# Recognition of an EH domain-containing protein by a nanobody

The target was an EH domain-containing protein from Euteleostomi.

Target sequence: PLCVILFVFVQLSNGNAAYEHYYRQLDPANTGKISAGDAAQFLKKSGLSDSTLGKIWDLADSDRKGYLDKRGFFIALRLVASAQGGNDISRNSLNKNVPAPKFVSVKL

Starting nanobody, numbered sequentially along the chain: QLQLVESGGGLVQAGGSMRLSCAASGTLGGFVMGWHRQAPGKQRELVAKILGGSTDYDDSVKGRFTISRDNTKNTVYLQMNSLKVEDTAVYYCAAQHIFNLDKEYWGQGTQVTVSS

The predicted pose of the binder on its target:
Amino acid sequence: PLCVILFVFVQLSNGNAAYEHYYRQLDPANTGKISAGDAAQFLKKSGLSDSTLGKIWDLADSDRKGYLDKRGFFIALRLVASAQGGNDISRNSLNKNVPAPKFVSVKL
Amino acid sequence: QLQLVESGGGLVQAGGSMRLSCAASGTLGGFVMGWHRQAPGKQRELVAKILGGSTDYDDSVKGRFTISRDNTKNTVYLQMNSLKVEDTAVYYCAAQHIFNLDKEYWGQGTQVTVSS
Repeated sequence: PLCVILFVFVQLSNGNAAYEHYYRQLDPANTGKISAGDAAQFLKKSGLSDSTLGKIWDLADSDRKGYLDKRGFFIALRLVASAQGGNDISRNSLNKNVPAPKFVSVKL
Repeated sequence: QLQLVESGGGLVQAGGSMRLSCAASGTLGGFVMGWHRQAPGKQRELVAKILGGSTDYDDSVKGRFTISRDNTKNTVYLQMNSLKVEDTAVYYCAAQHIFNLDKEYWGQGTQVTVSS
């Protein structure tokens, strides 16, 4: 139901509106899909190493679709924020309370 | 360091089928895996690529070739059906991580020969 879906996104974002804002920049047509190329280009703006971003991608695209849906993108954003705070990237990283991620030259 | 080993090539009659395998020494998450081929006297060309479940094919093989992967075996496959003499080539497996496109990993290649 819609309430369960909204709850998942609020939990992933900790209620931070920046997550929805970033998503809408990458999927303005609301297709429900962000291509691997678009996601990679955006996530590199985090300043994180390619190795760290690779780990983030693997956790965010856990179903191995080769693209990110909204849930996967929110997971990626949460993991970026956790990594920017100095934390290791693992499945347990999703349980940490983190601020919004920061991206170079991306307007909120 | 990712290592790639191709297998499954050989001689096949036109109209026949063959499956190539590419075994990787590590996990394939985040890697764009591809099959390339090089016919005698020609440049190496991309045949098919896969990232997760998303696939893309050269027009010359659409409908005849299928790329797939088995993440539990770290293996990528190329199923080749309705083979033509012009499919004769050395087939190479290649890998690039989506966040490090400057680093390419290549196998040694496997010969596919399609006889009329």

All structures and binding effects described here were predicted by computation, and none was measured.

## 1. Candidate S54W

Predicted binding after S54W was worse than that of the running best, the starting nanobody. In the binder's CDR2 loop, Ser54 had hydrogen-bonded to the backbone of target Lys65. The variant could not be placed reliably, so poor accommodation of the bulky indole was only an inference.

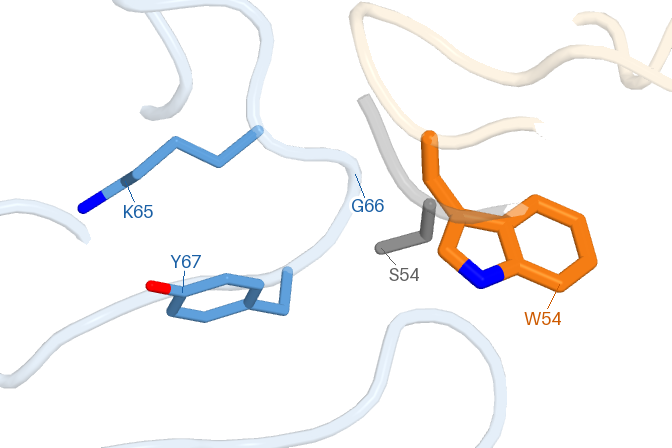
S54W beside target Lys65, Gly66 and Tyr67, with the old side chain gray, the new one orange and target residues blue. Throughout, dashed lines are the polar contacts of just the one model drawn; the discussion ignores those that don't recur across predictions.

## 2. Candidate G30S

The G30S variant was predicted to gain affinity and became the running best. Gly30 in CDR1 had made a backbone hydrogen bond to target Asp58, whereas Ser30 rested against target Trp57. A small side chain probably helped by reaching an aromatic surface that glycine could not.

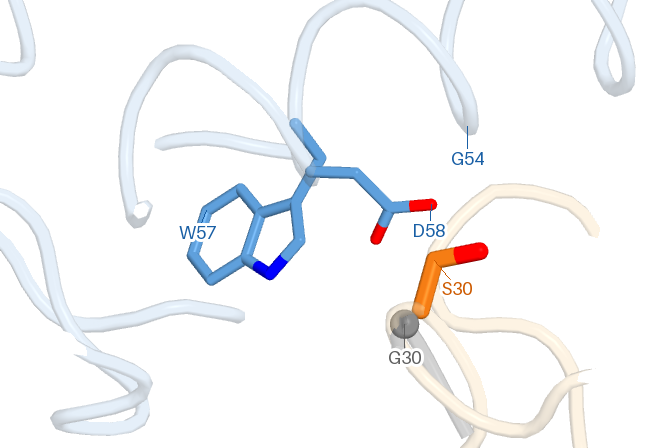
G30S with target Gly54, Trp57 and Asp58.

## 3. Candidate G52E, N100K

Together, G52E and N100K appeared to impair modelled binding severely. Gly52 in CDR2 had grazed the target loop at Arg64, Lys65 and Gly66, while Asn100 in CDR3 had brushed target Asp50. Each new charge might have complemented its neighbours, yet no dependable complex emerged, and the loss could not be assigned to either replacement.

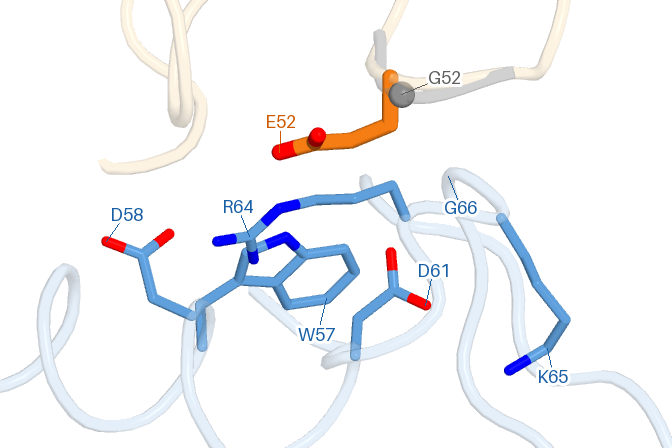
G52E with target Trp57, Asp58, Asp61 and Arg64 to Gly66.

## 4. Candidate G29R, F99Y

With G29R and F99Y in place, computed binding fell sharply. Gly29 in CDR1 had only skimmed target Trp57 and Asp58. Phe99 in CDR3, however, had nestled among the target's helical residues Ala40, Leu43, Asp50, Leu53, Gly54 and Trp57, with a backbone hydrogen bond to Lys44.

The variant's position was uncertain. Burying a hydroxyl in this largely nonpolar pocket may have been costly, although the arginine could also have been responsible.

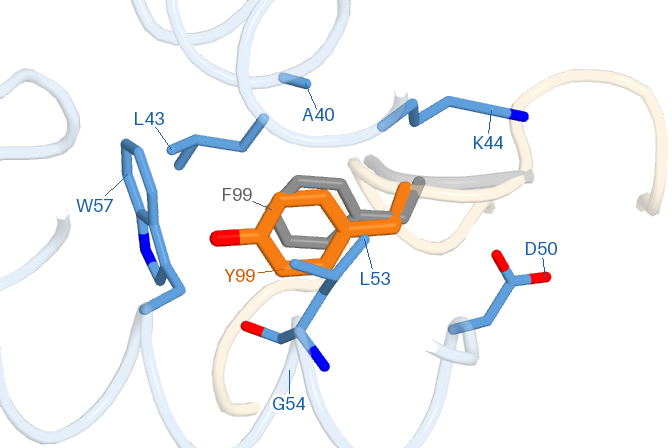
F99Y laid onto the earlier design's pose, among target residues including Ala40, Leu43, Leu53 and Trp57.

## 5. Candidate S54D, F99L

In the mutant carrying S54D and F99L, predicted binding was greatly diminished. The replacements affected both the serine bonded to target Lys65 and the ring in the pocket, and left no trustworthy structure. Leucine is hydrophobic but lacks phenylalanine's broad, flat face, and aspartate lacks serine's hydrogen-bond donor. Either difference might have mattered.

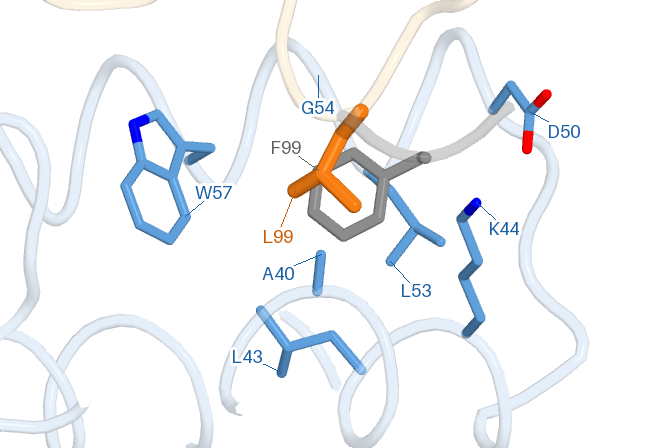
F99L with target residues including Leu43, Leu53 and Trp57.

## 6. Candidate L51K, S54Q

After L51K and S54Q, computed binding was far worse than that of the running best. In CDR2, Leu51 had lain against target Gly66, next to the Lys65 backbone held by Ser54. Glycine leaves an exposed stretch of main chain that a nonpolar group can cover, and lysine plausibly suited it less well. Without a clear binding mode, its effect could not be separated from that of glutamine.

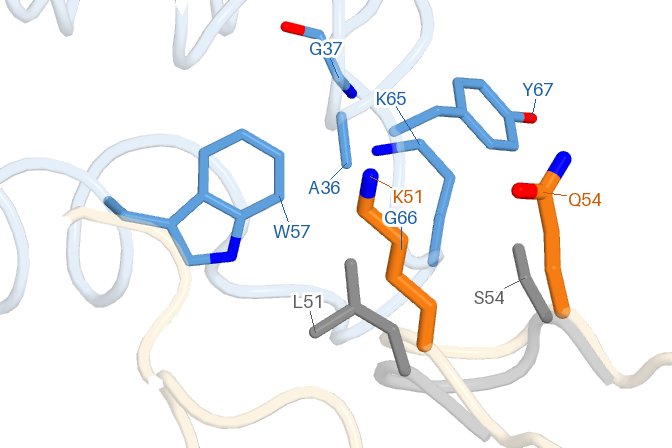
L51K and S54Q laid onto the earlier design's pose, with target residues including Trp57, Lys65, Gly66 and Tyr67.

## 7. Candidate G52D, F99Y

The variant with G52D and F99Y was expected to lose a great deal of affinity. It added a charge where Gly52 had skirted the target loop and a hydroxyl where Phe99 had occupied the pocket. Its contacts could not be established, so crowding at the loop and burial of a polar group both remained possible causes.

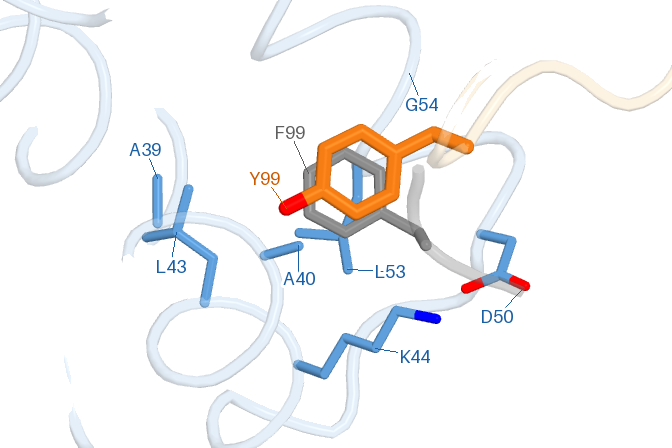
F99Y with target residues including Ala39, Ala40, Leu43 and Leu53.

## 8. Candidate F31Y, S54V

F31Y with S54V appeared to improve predicted binding, and both joined G30S in the running best. Position 31 in CDR1 made no lasting target contact with either side chain. Val54 gave up serine's hydrogen bond to target Lys65 and leaned on Gly66, while binder Gly53 regained a main-chain hydrogen bond with Lys65 seen in the starting complex.

These changes suggested that a compact nonpolar group suited the loop, although an indirect contribution from Tyr31 was not excluded.

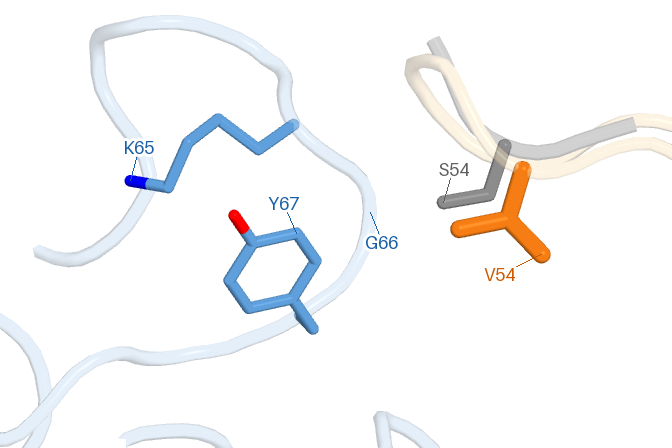
S54V with target Lys65, Gly66 and Tyr67.

## 9. Candidate G52K

With G52K in place, modelled binding dropped steeply. Glycine's light contact with target Arg64 to Gly66 gave way to a complex with no settled arrangement. Since candidates with acidic residues here had also fared badly, the sign of the charge was an unlikely explanation. More probably, CDR2 needed glycine's small size or backbone freedom to approach the loop.

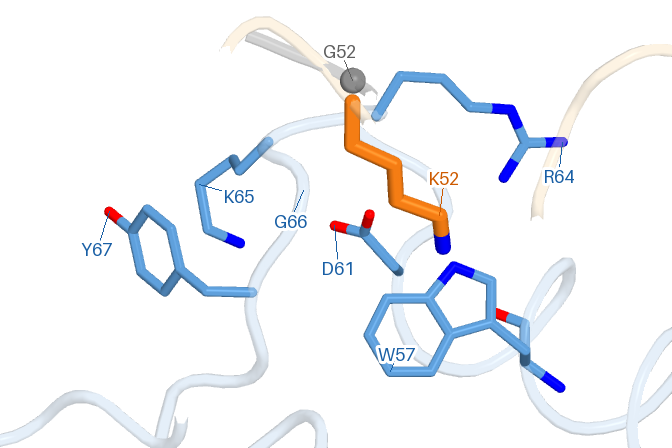
G52K laid onto the earlier design's pose, with target Trp57, Asp61 and Arg64 to Tyr67.

## 10. Candidate T55I, H97S

In the mutant combining T55I and H97S, computed binding was enhanced, and both replacements were carried forward. Neither threonine nor isoleucine at position 55 in CDR2 engaged the target steadily. His97 in CDR3 had brushed target Asp50 and Gly54, whereas Ser97 had no persistent partner.

The gain in contact came at binder Ile98, which now reached target Ala36 and Ala40 as well as Trp57. A smaller neighbour may have let it settle against these nonpolar side chains, but neither replacement was tried alone.

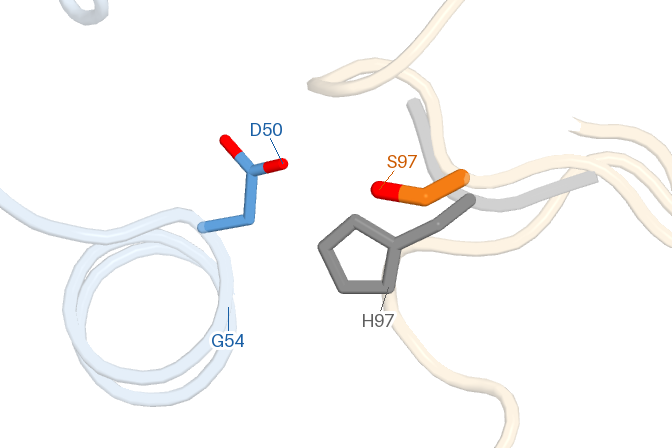
H97S with target Asp50 and Gly54.

## 11. Candidate F99R

Predicted binding after F99R was much poorer than that of the running best. Phenylalanine had fitted among target Leu43, Leu53, Trp57 and their neighbours, while the arginine variant found no convincing placement. This single replacement showed the position's importance, and the likely penalty was that of exchanging a ring in a hydrophobic pocket for a strongly hydrated charge.

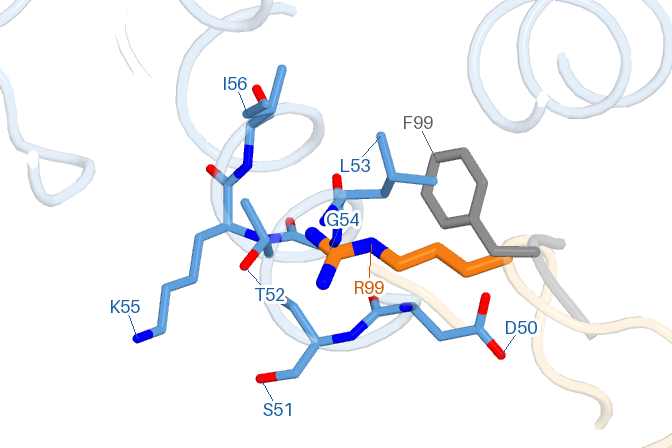
F99R laid onto the earlier design's pose, beside target Asp50 to Ile56.

## 12. Candidate G29W, I98L

The variant with G29W and I98L was predicted to lose affinity. Trp29 kept the backbone hydrogen bond that Gly29 had by then formed with target Trp57, and added packing against Arg64. Leu98 still touched target Ala36 and Trp57 but lost Ala40. Isoleucine's branching may have matched this helical surface better, though the tryptophan could have carried a cost of its own.

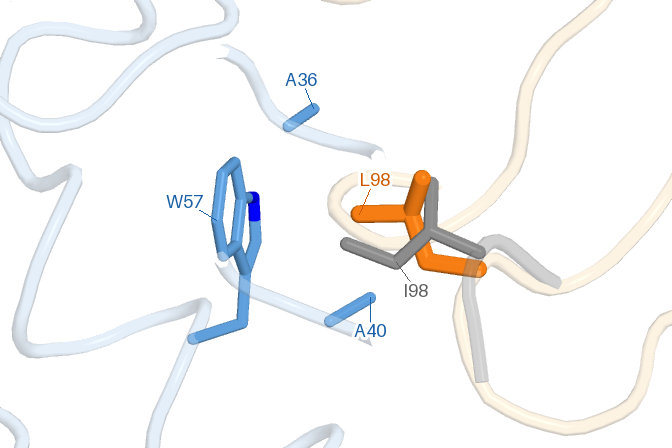
I98L with target Ala36, Ala40 and Trp57.

## 13. Candidate V54T, F99R

V54T with F99R appeared to weaken computed binding greatly. Polar groups replaced nonpolar ones at both target Gly66 and the helical pocket, and the resulting geometry was unresolved. Because F99R alone had caused a large loss, little could be learned about threonine.

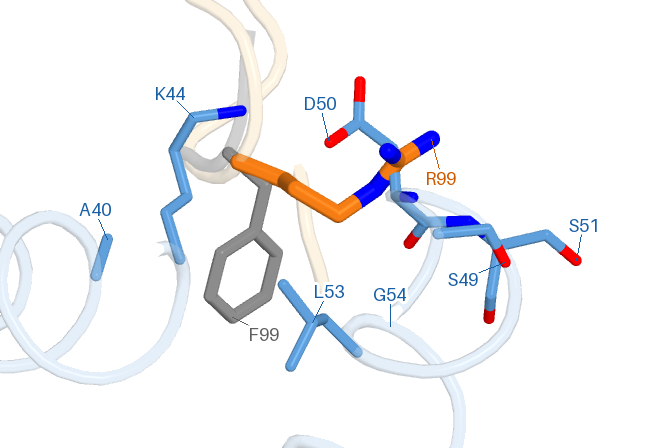
F99R laid onto the earlier design's pose, with target residues including Ala40, Lys44, Asp50 and Leu53.

## 14. Candidate G53Q, V54A

With G53Q and V54A in place, predicted binding fell. The backbone of binder Gly53 had paired with those of target Arg64 and Lys65. Gln53 retained the Arg64 bond, packed against both residues and hydrogen-bonded to the backbone of target Asp63, but lost the Lys65 bond. Ala54 gave up valine's contact with Gly66 and merely grazed Lys65. The new contacts apparently did not repay those surrendered.

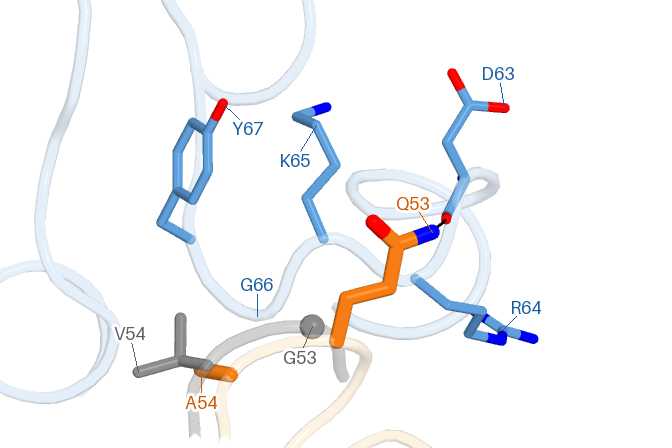
G53Q and V54A with target Asp63 to Tyr67.

## 15. Candidate S30Y, F99T

In the mutant bearing S30Y and F99T, modelled binding was severely diminished. Ser30 and Phe99 had both lain against target Trp57, and no reliable contacts could be assigned to their successors. Threonine was probably too small and polar for the pocket, while tyrosine may have crowded the space serine had used.

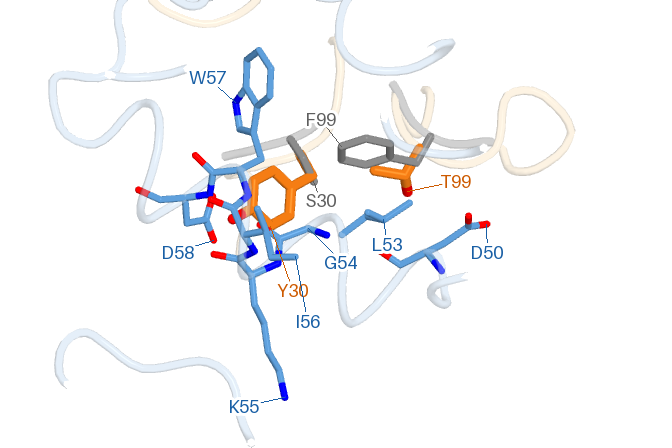
F99T and S30Y laid onto the earlier design's pose, with target Asp50 and Leu53 to Asp58.

## 16. Candidate F99N

After F99N, computed binding was far below that of the running best. The aromatic ring was gone from the target's helical pocket, and no well-defined complex remained. Since asparagine is neutral, a buried charge could not explain every loss at this position. Loss of a well-fitting nonpolar ring was the simpler inference.

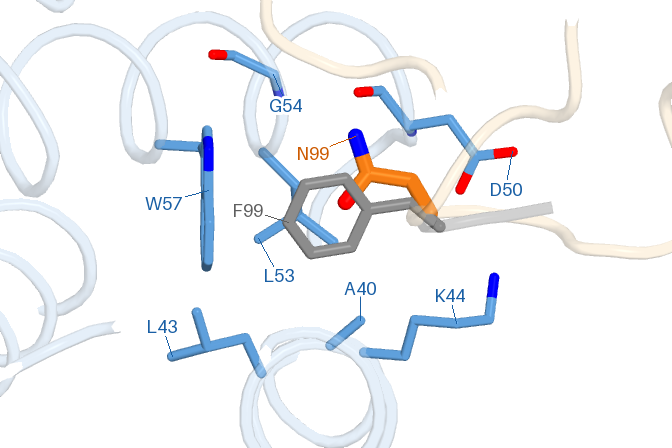
F99N laid onto the earlier design's pose, among target residues including Ala40, Leu43, Leu53 and Trp57.

## What the predictions favored

The best design overall was candidate 10, which carried G30S, F31Y, S54V, T55I and H97S. It was predicted to bind far better than the starting nanobody, and its interface was modelled with confidence.

Final sequence: QLQLVESGGGLVQAGGSMRLSCAASGTLGSYVMGWHRQAPGKQRELVAKILGGVIDYDDSVKGRFTISRDNTKNTVYLQMNSLKVEDTAVYYCAAQSIFNLDKEYWGQGTQVTVSS

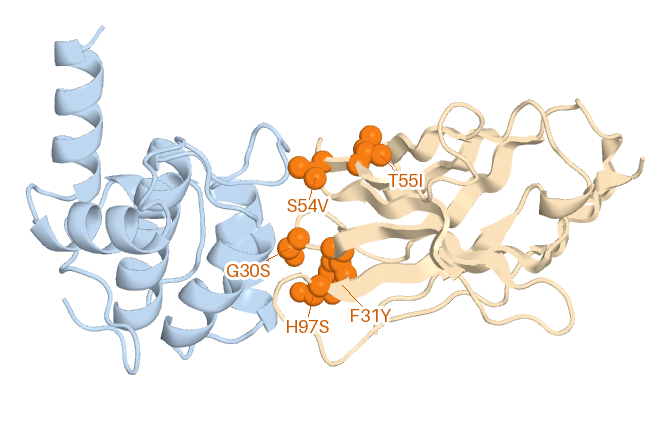
The whole final complex, with the target pale blue, the binder pale orange and side chains that differ from the start as orange spheres.

Against the target's helices, the predictions favored phenylalanine at binder position 99 to fill the pocket lined by Leu43, Leu53 and Trp57, with isoleucine at 98 covering Ala36, Ala40 and Trp57. Small CDR1 residues also held target Trp57, Gly29 through a backbone hydrogen bond and Ser30 through packing.

Against the target's loop, they favored glycine at binder positions 52 and 53, the latter pairing its backbone with Arg64 and Lys65, and aliphatic side chains at 51 and 54 to cover Gly66. The preferences at 29, 51, 53 and 98, and for valine at 54, rested on paired replacements and were less certain.

The clearest things to avoid were a polar or charged residue in place of Phe99, a charged side chain at 52 and tryptophan's bulk at 54. Overall, the predictions favored a nonpolar aromatic anchor in the pocket, supported by compact residues that let the binder's backbone lie close to the target.